Biochemist: The target is an EthD domain-containing protein from Actinomycetes, with this sequence: MTRSVLAVLARAVPGRLEEFRRWYDEVHIPELRSRYPEIVEVERHDVAKPTVDGVPEADGAPPGPDSVAIYLVEGSASDLWSRMSTDRTLSTSKAFDYSSVRVICGSG

The starting nanobody, numbered sequentially along the chain, is: QVQLQESGGGLVQPGGSLRLSCTASESVSSIQVEGWYRQISGKERELVARIDIALDKIDYSDSVKGRFTITRDNTKNTVYLQMNSLKRGDTAVYYCNAGVWTSGRWRRIWGQGTQVTVSS

Folding the sequences together gives this model.
């Protein structure tokens, strides 16, 4: 079986970071691994405040992500993302800024 | 090393019953046996039944609803699949599934599989 990596970067709605983290870890990831048996590993990390070459992000730039979720996938990460992103049976959260989502699909 | 121990498979006539069980080799809180999948010859592995404790939810595939019942004994980290009214189409290798938590990472593990054959 071909293995790939899906990384999902996302941001919390301002002021709701702890609610976002709890929902992600306690509801979202469990739902995903239950629905998608091709997910063989999952880890999620809080994102540290990044700097570029020691310089803080410029004023007016879009906020960076608060979270990176990494999925090891048996099969195609892009196919998995297509199914996840259109799955209307998954729970949602008001603490999750859906406009912030960025996705990276890597082959292993 | 955690391993899943499956039992209860075998040969049965149509309309018969079997009870599968799946137990983790170690009874530790970081391991949760979650349910059953099956692989019918020539097809991809498919969900049969799952208990998701975090979501307080039991899922069955449409092909087994009303005939199969999944239950969990948390004190033994064991999941059972009661299979009633078996049909020839239920012939498959049945795999139990568990999740293991290590250092903030969830990993899926599978049993070795147990054969269920429904034949007259």

Structural biologist: All the structures and effects here are computed, and none has been confirmed by experiment.

Biochemist: The first round is S103G+G104N, in CDR3. Does binding increase, decrease or stay unchanged?

Structural biologist: It increases in the prediction, so this becomes the baseline. Binder Gly104 only grazes target Val42 and Glu43, whereas asparagine hydrogen-bonds to the backbone of target Arg44. Position 103 makes no lasting contact either way, and binder Arg50 loses a hydrogen bond to target Ser34. The new bond plausibly helps, though glycine's flexibility could contribute too.

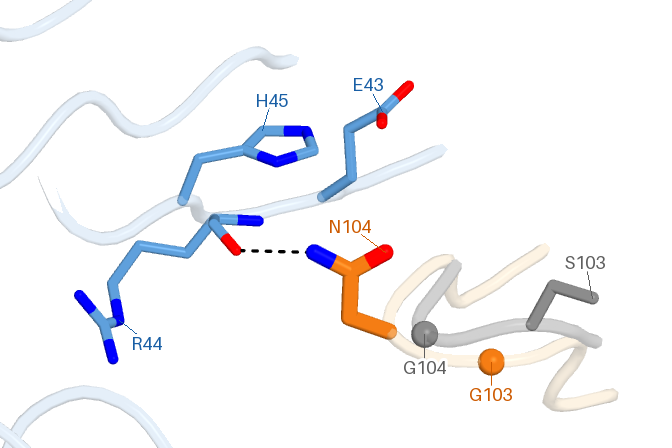
G104N and S103G near target Glu43, Arg44 and His45, with old side chains gray, new ones orange and target residues blue. These views use one predicted model apiece and draw its polar contacts as dashes; the text counts only contacts that most of the models share.

Biochemist: Would it bind better or worse after D52N+W106Y+R107E?

Structural biologist: Far worse, the prediction says, so the baseline stays. Binder Asp52, in CDR2, hardly reaches the target. In CDR3, Trp106 lies against target Arg33 and Val42, pairing backbones with the latter, and Arg107 rests on target Glu41. The variant has no reliable pose, but a smaller ring and an acid facing an acid are both suspects.

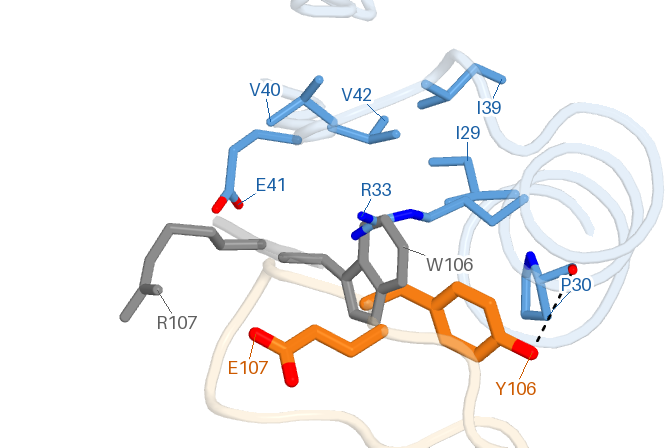
W106Y and R107E with target Ile29, Arg33, Glu41 and Val42.

Biochemist: Any binding benefit from N104G+W106F+R107E?

Structural biologist: None. It's a large predicted liability, and we drop it. It removes the binder side chain that bonds to target Arg44, again shrinks the ring at 106, and again puts glutamate by target Glu41. With no dependable pose, I can't separate those effects.

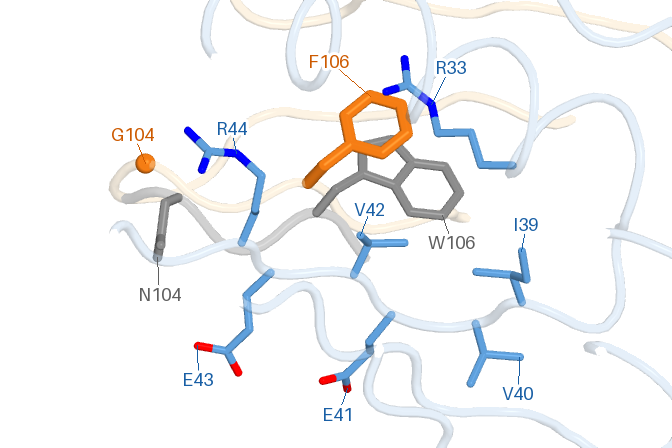
W106F and N104G, laid onto the earlier design's pose, with target Arg33, Val42 and Arg44.

Biochemist: Does E34W+W106L+R108D strengthen binding?

Structural biologist: No, predicted binding gets much weaker, and the baseline holds. Binder Glu34, in CDR1, forms a salt bridge with target Arg33. Arg108, in CDR3, hydrogen-bonds to the backbone of target Arg33, Pro37 and Ile39, and pairs backbones with Val40. The variant can't be placed confidently. Aspartate can't donate to backbone carbonyls, which may matter, but the salt bridge partner and Trp106 go too.

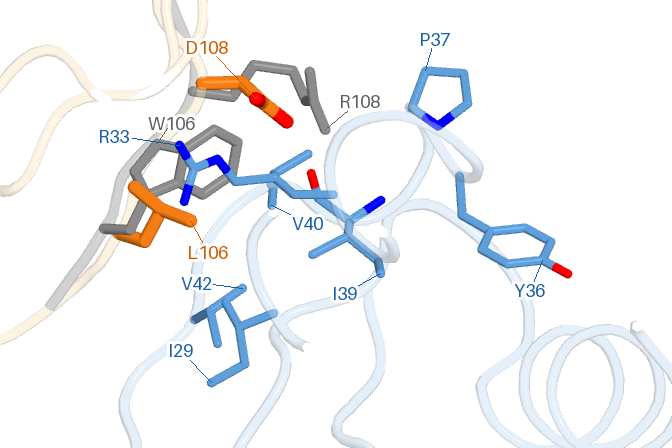
R108D and W106L with target Arg33, Pro37, Ile39, Val40 and Val42.

Biochemist: Is W101R, in CDR3, deleterious?

Structural biologist: No, it's predicted to be advantageous, and it joins the baseline. The tryptophan only brushes target Arg33, and the arginine has no steady partner, so the site itself doesn't explain the gain. Elsewhere, binder Asn104 gains a hydrogen bond to target His45 and binder Arg50 regains its bond to target Ser34, while binder Ala54 leaves target Pro30. Perhaps the loop settles better.

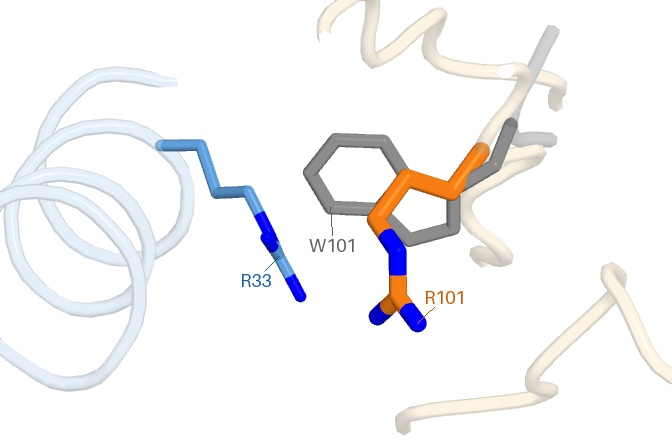
W101R beside target Arg33.

Biochemist: Is binding enhanced by R105F?

Structural biologist: No, it's essentially unaltered in the model, so we keep arginine. Binder Arg105, in CDR3, salt-bridges to target Glu41 and leans on Glu43. Phenylalanine lies against both, which suggests that covering this surface can substitute for the charge pair.

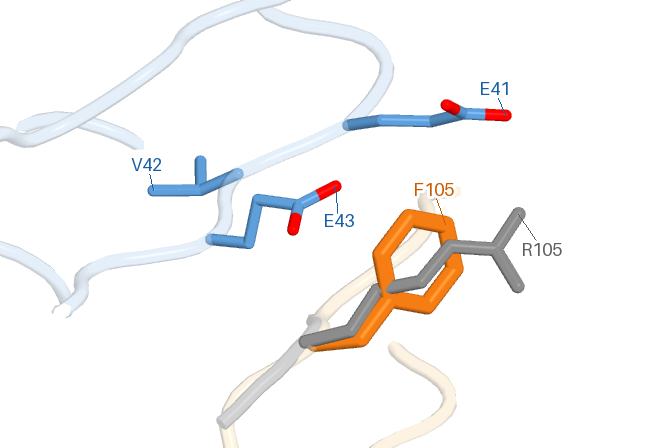
R105F with target Glu41, Val42 and Glu43.

Biochemist: How would you classify R105N+R108K?

Structural biologist: As a large predicted decrease, so neither is kept, and there's no trustworthy pose. At binder 105, asparagine offers neither the charge nor the broad surface that suits target Glu41. At 108, lysine keeps the charge but lacks arginine's forked tip for bridging backbone carbonyls. Either could be responsible.

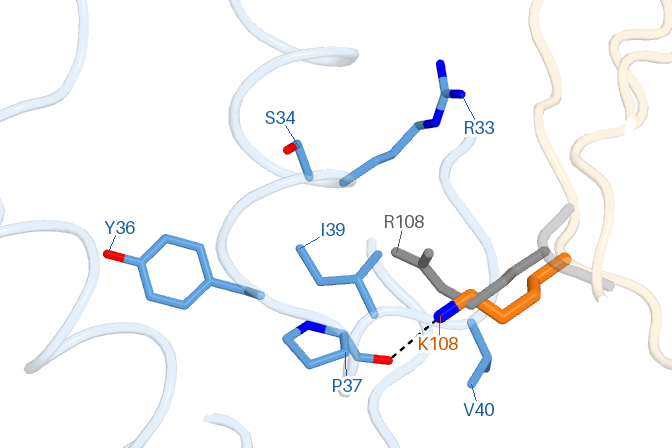
R108K with target Arg33, Pro37, Ile39 and Val40.

Biochemist: Better or worse after L55D+R107Y?

Structural biologist: Neither, it should be similar, and the baseline stays. Binder position 55, in CDR2, trades packing on target Val27 for a salt bridge with Arg35, while Tyr107 rests on target Glu41 as arginine does. The pose shifts: binder Asp52 also pairs with target Arg35, but binder Tyr37 and Arg50 lose contacts with target Ser34. Gains and losses may cancel.

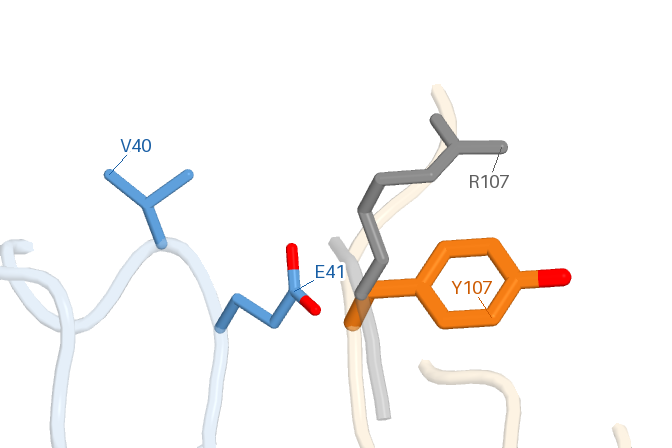
R107Y with target Val40 and Glu41.

Biochemist: Any benefit from R107K?

Structural biologist: No predicted benefit or harm, so Arg107 remains. Lysine lies against target Glu41 too. Salt bridges appear from binder Lys57 to target Glu31 and from binder Arg105 to target Glu43, without any evident payoff, perhaps because exposed charges are already well satisfied by water.

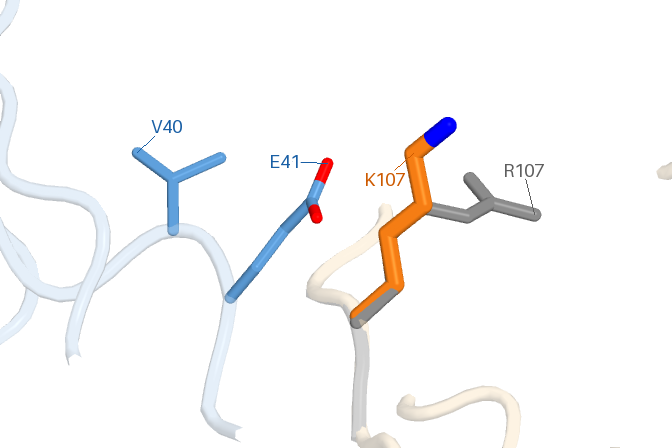
R107K with target Val40 and Glu41.

Biochemist: Does R108L strengthen binding?

Structural biologist: No, modelled binding gets weaker, and we leave it behind. Leucine still touches target Pro37 and pairs backbones with Val40, but the side-chain bonds to the backbone of target Arg33, Pro37 and Ile39 vanish. The pose shifts, costing hydrogen bonds to target Ser34. I infer that packing alone isn't enough here.

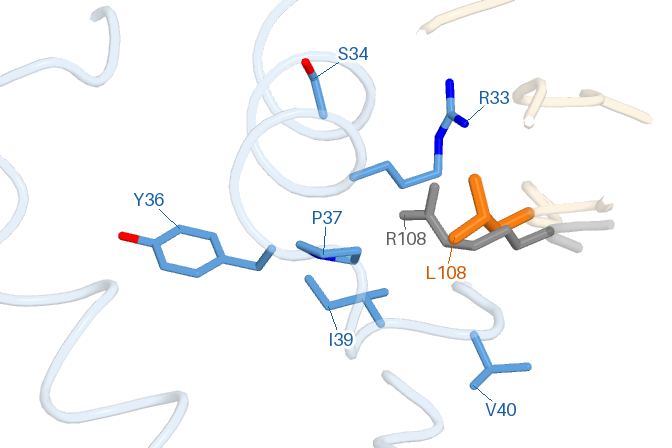
R108L with target Arg33, Pro37, Ile39 and Val40.

Biochemist: Is R108N deleterious?

Structural biologist: No, the prediction favors it, and it enters the baseline. Asparagine gives up target Pro37 but keeps the bonds to the backbone of Arg33, Ile39 and Val40, and packs against Arg33. Binder Glu34 and Trp106 let go of target Arg33, while binder Gln32 and the Val100 backbone bond to it. Binder Arg101 now salt-bridges to target Asp25. A compact amide seems to preserve key bonds while letting its neighbors rearrange.

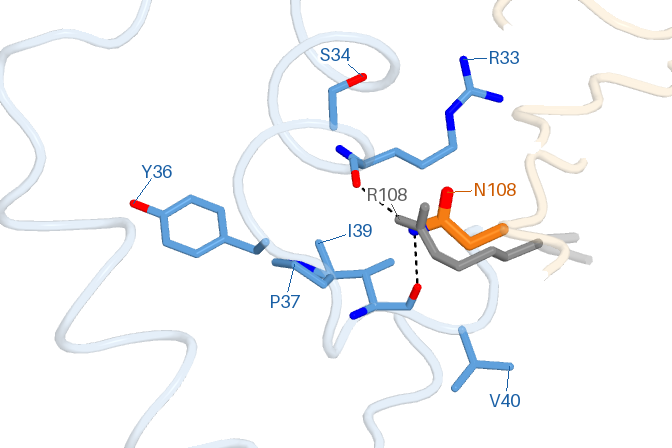
R108N with target Arg33, Pro37, Ile39 and Val40.

Biochemist: Is binding enhanced by G99E+W106Y?

Structural biologist: No, it's greatly diminished in the prediction, so the baseline stands. Binder Gly99, in CDR3, just skims target Arg33, and Trp106 now nestles among target Asp25, Ile29, Val42 and Arg44. No convincing pose emerges. Tyrosine may fill that space poorly, or glutamate may crowd a spot that suits glycine.

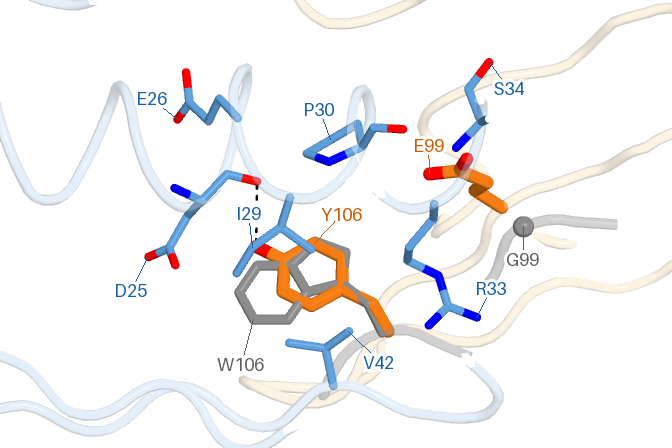
W106Y and G99E with target Asp25, Ile29, Arg33 and Val42.

Biochemist: Does R101W+N104K+N108R increase binding, decrease it or leave it unchanged?

Structural biologist: Predicted binding decreases, and we discard it. Binder Trp101 loses the salt bridge to target Asp25, and Lys104 only grazes the strand where asparagine bonds to target Arg44 and His45. Arg108 recovers its old contacts, and the pose shifts. Two helpful swaps are undone together, so lysine's own cost is unclear.

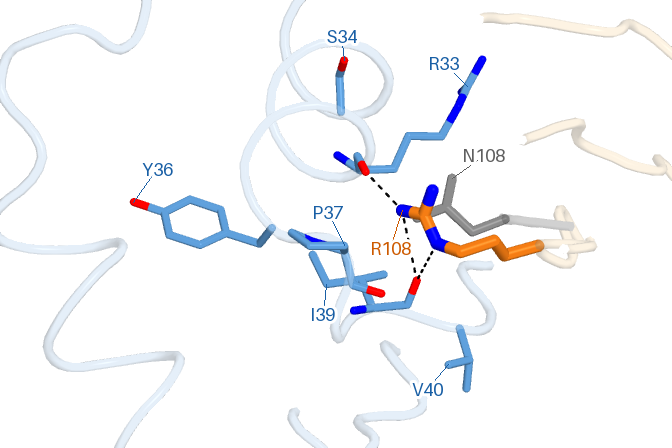
N108R with target Arg33, Pro37, Ile39 and Val40.

Biochemist: Would it bind better or worse after V33I+R50Y+V100L?

Structural biologist: Worse, apparently, in the model, so none is kept. In CDR2, Tyr50 adds a hydrogen bond to target Ser34, where arginine only packs. But binder 33, in CDR1, loses its faint touch on target Arg33, and binder 100 and Gln32 lose their bonds to it. Larger side chains may disturb that neighborhood, though I can't single one out.

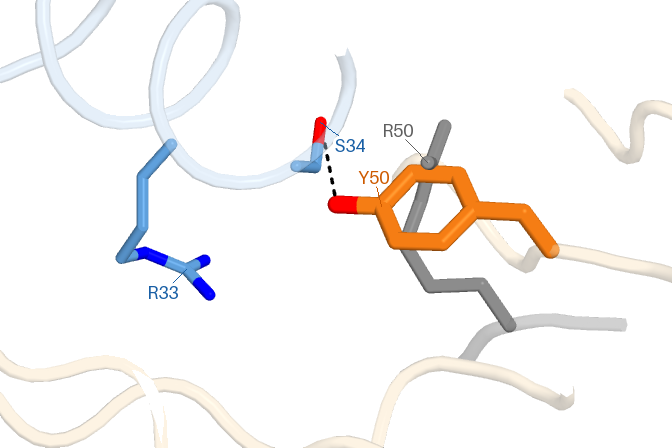
R50Y with target Arg33 and Ser34.

Biochemist: Any benefit from V33A?

Structural biologist: Neither benefit nor harm is predicted, and valine stays. Both side chains scarcely reach target Arg33. Binder Gln32 loses its bond to that arginine and binder Arg45 leaves target Pro37, so those contacts look dispensable.

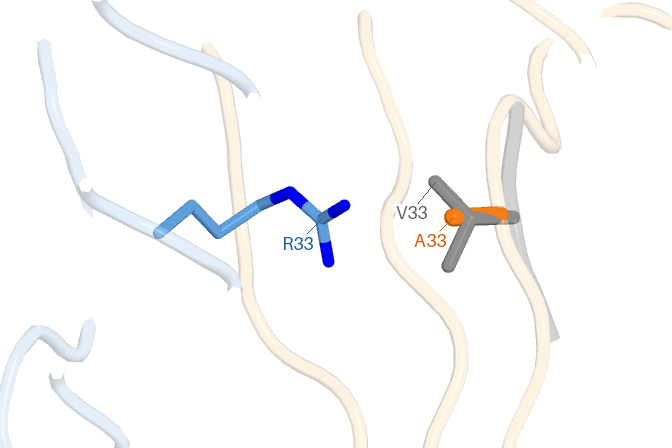
V33A beside target Arg33.

Biochemist: Does N108K strengthen binding?

Structural biologist: No, computed binding gets far weaker, and we keep asparagine. Lysine bonds to the backbone of target Pro37 and retains the Val40 pairing, but misses the backbone of Arg33 and Ile39. Binder Tyr37 also loses its bond to target Ser34. Leucine misses those same two backbone sites, while arginine and asparagine reach both, so bonding geometry seems to matter more than charge.

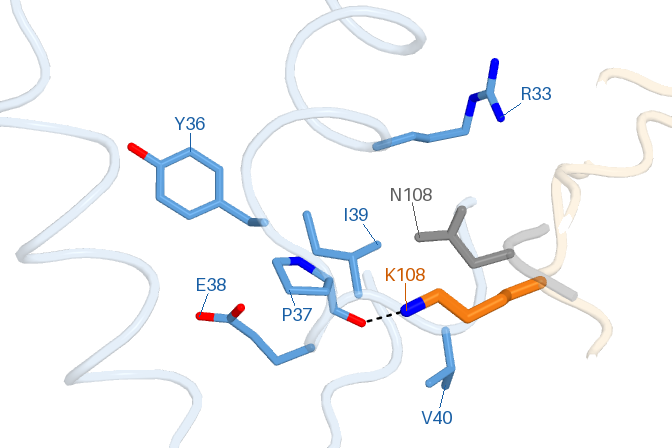
N108K with target Arg33, Pro37, Ile39 and Val40.

Biochemist: Is V28T+V33A+R50K deleterious?

Structural biologist: No, it's advantageous in the prediction, and becomes the baseline. Binder Lys50 keeps the packing on target Ser34 and adds a hydrogen bond, as binder Tyr37 gains one there too. Binder Asn108 adds a bond to target Arg33, while binder Gln32 and Val100 lose theirs. Position 28, in CDR1, has no stable contact either way, and V33A alone is neutral. Lysine is the likeliest contributor, but it isn't isolated, and Tyr50 makes a similar bond in a variant that fares worse.

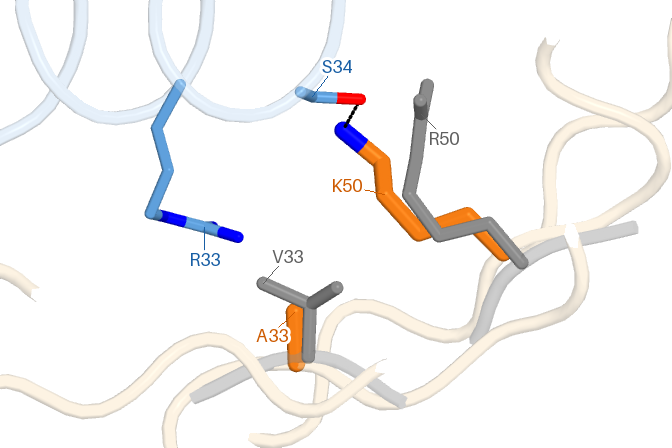
R50K and V33A with target Arg33 and Ser34.

Biochemist: Is binding enhanced by R107N+N108V?

Structural biologist: No, it's predicted to be sharply diminished, so the baseline is unchanged. There's no credible pose to inspect. Valine can't make binder Asn108's side-chain bonds to target Arg33 and Ile39, and the shorter Asn107 may cover target Glu41 less well.

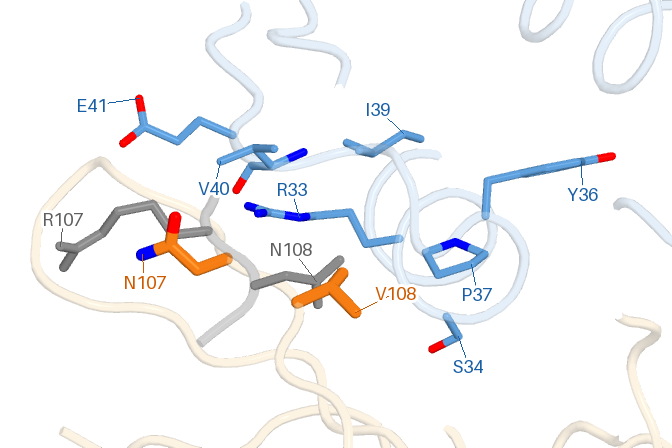
N108V and R107N with target Arg33, Ile39, Val40 and Glu41.

Biochemist: Which design comes out best overall?

Structural biologist: The one carrying V28T+V33A+R50K+W101R+S103G+G104N+R108N. It has a confidently modelled interface and is predicted to bind far better than the start. Its sequence is: QVQLQESGGGLVQPGGSLRLSCTASESTSSIQAEGWYRQISGKERELVAKIDIALDKIDYSDSVKGRFTITRDNTKNTVYLQMNSLKRGDTAVYYCNAGVRTGNRWRNIWGQGTQVTVSS

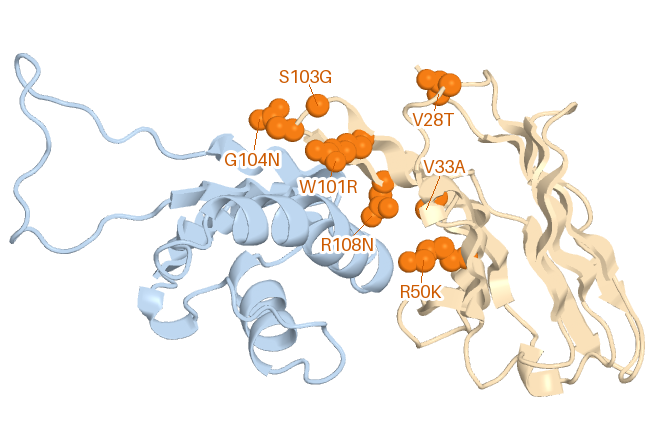
The whole final complex, with the target pale blue, the binder pale orange and side chains that differ from the start as orange spheres.

Biochemist: So what does this target want from a binder?

Structural biologist: The predictions favor a CDR3 that pairs with the target's strand, with binder 104, 106 and 108 bonding backbone to backbone with target Arg44, Val42 and Val40. Asparagine suits 108, where it also reaches the backbone of target Arg33 and Ile39, and 104, where it reaches target His45. They favor keeping tryptophan at 106, since every variant replacing it fares far worse, though always with other swaps present.

Binder 105 and 107 accept long basic or aromatic side chains over target Glu41, and arginine at 101 can pair with target Asp25. Around that core, binder Tyr37 and Lys50 hydrogen-bond to target Ser34, framework Arg45 and Trp110 pack against target Pro37, and framework Glu44 pairs with target Arg83.

The predictions argue against leucine or lysine at binder 108 and, less certainly, against aspartate or valine there, glutamate at 107 and smaller residues at 106. Extra peripheral salt bridges bring no clear predicted gain, so the hydrogen bonds to the target's backbone deserve priority.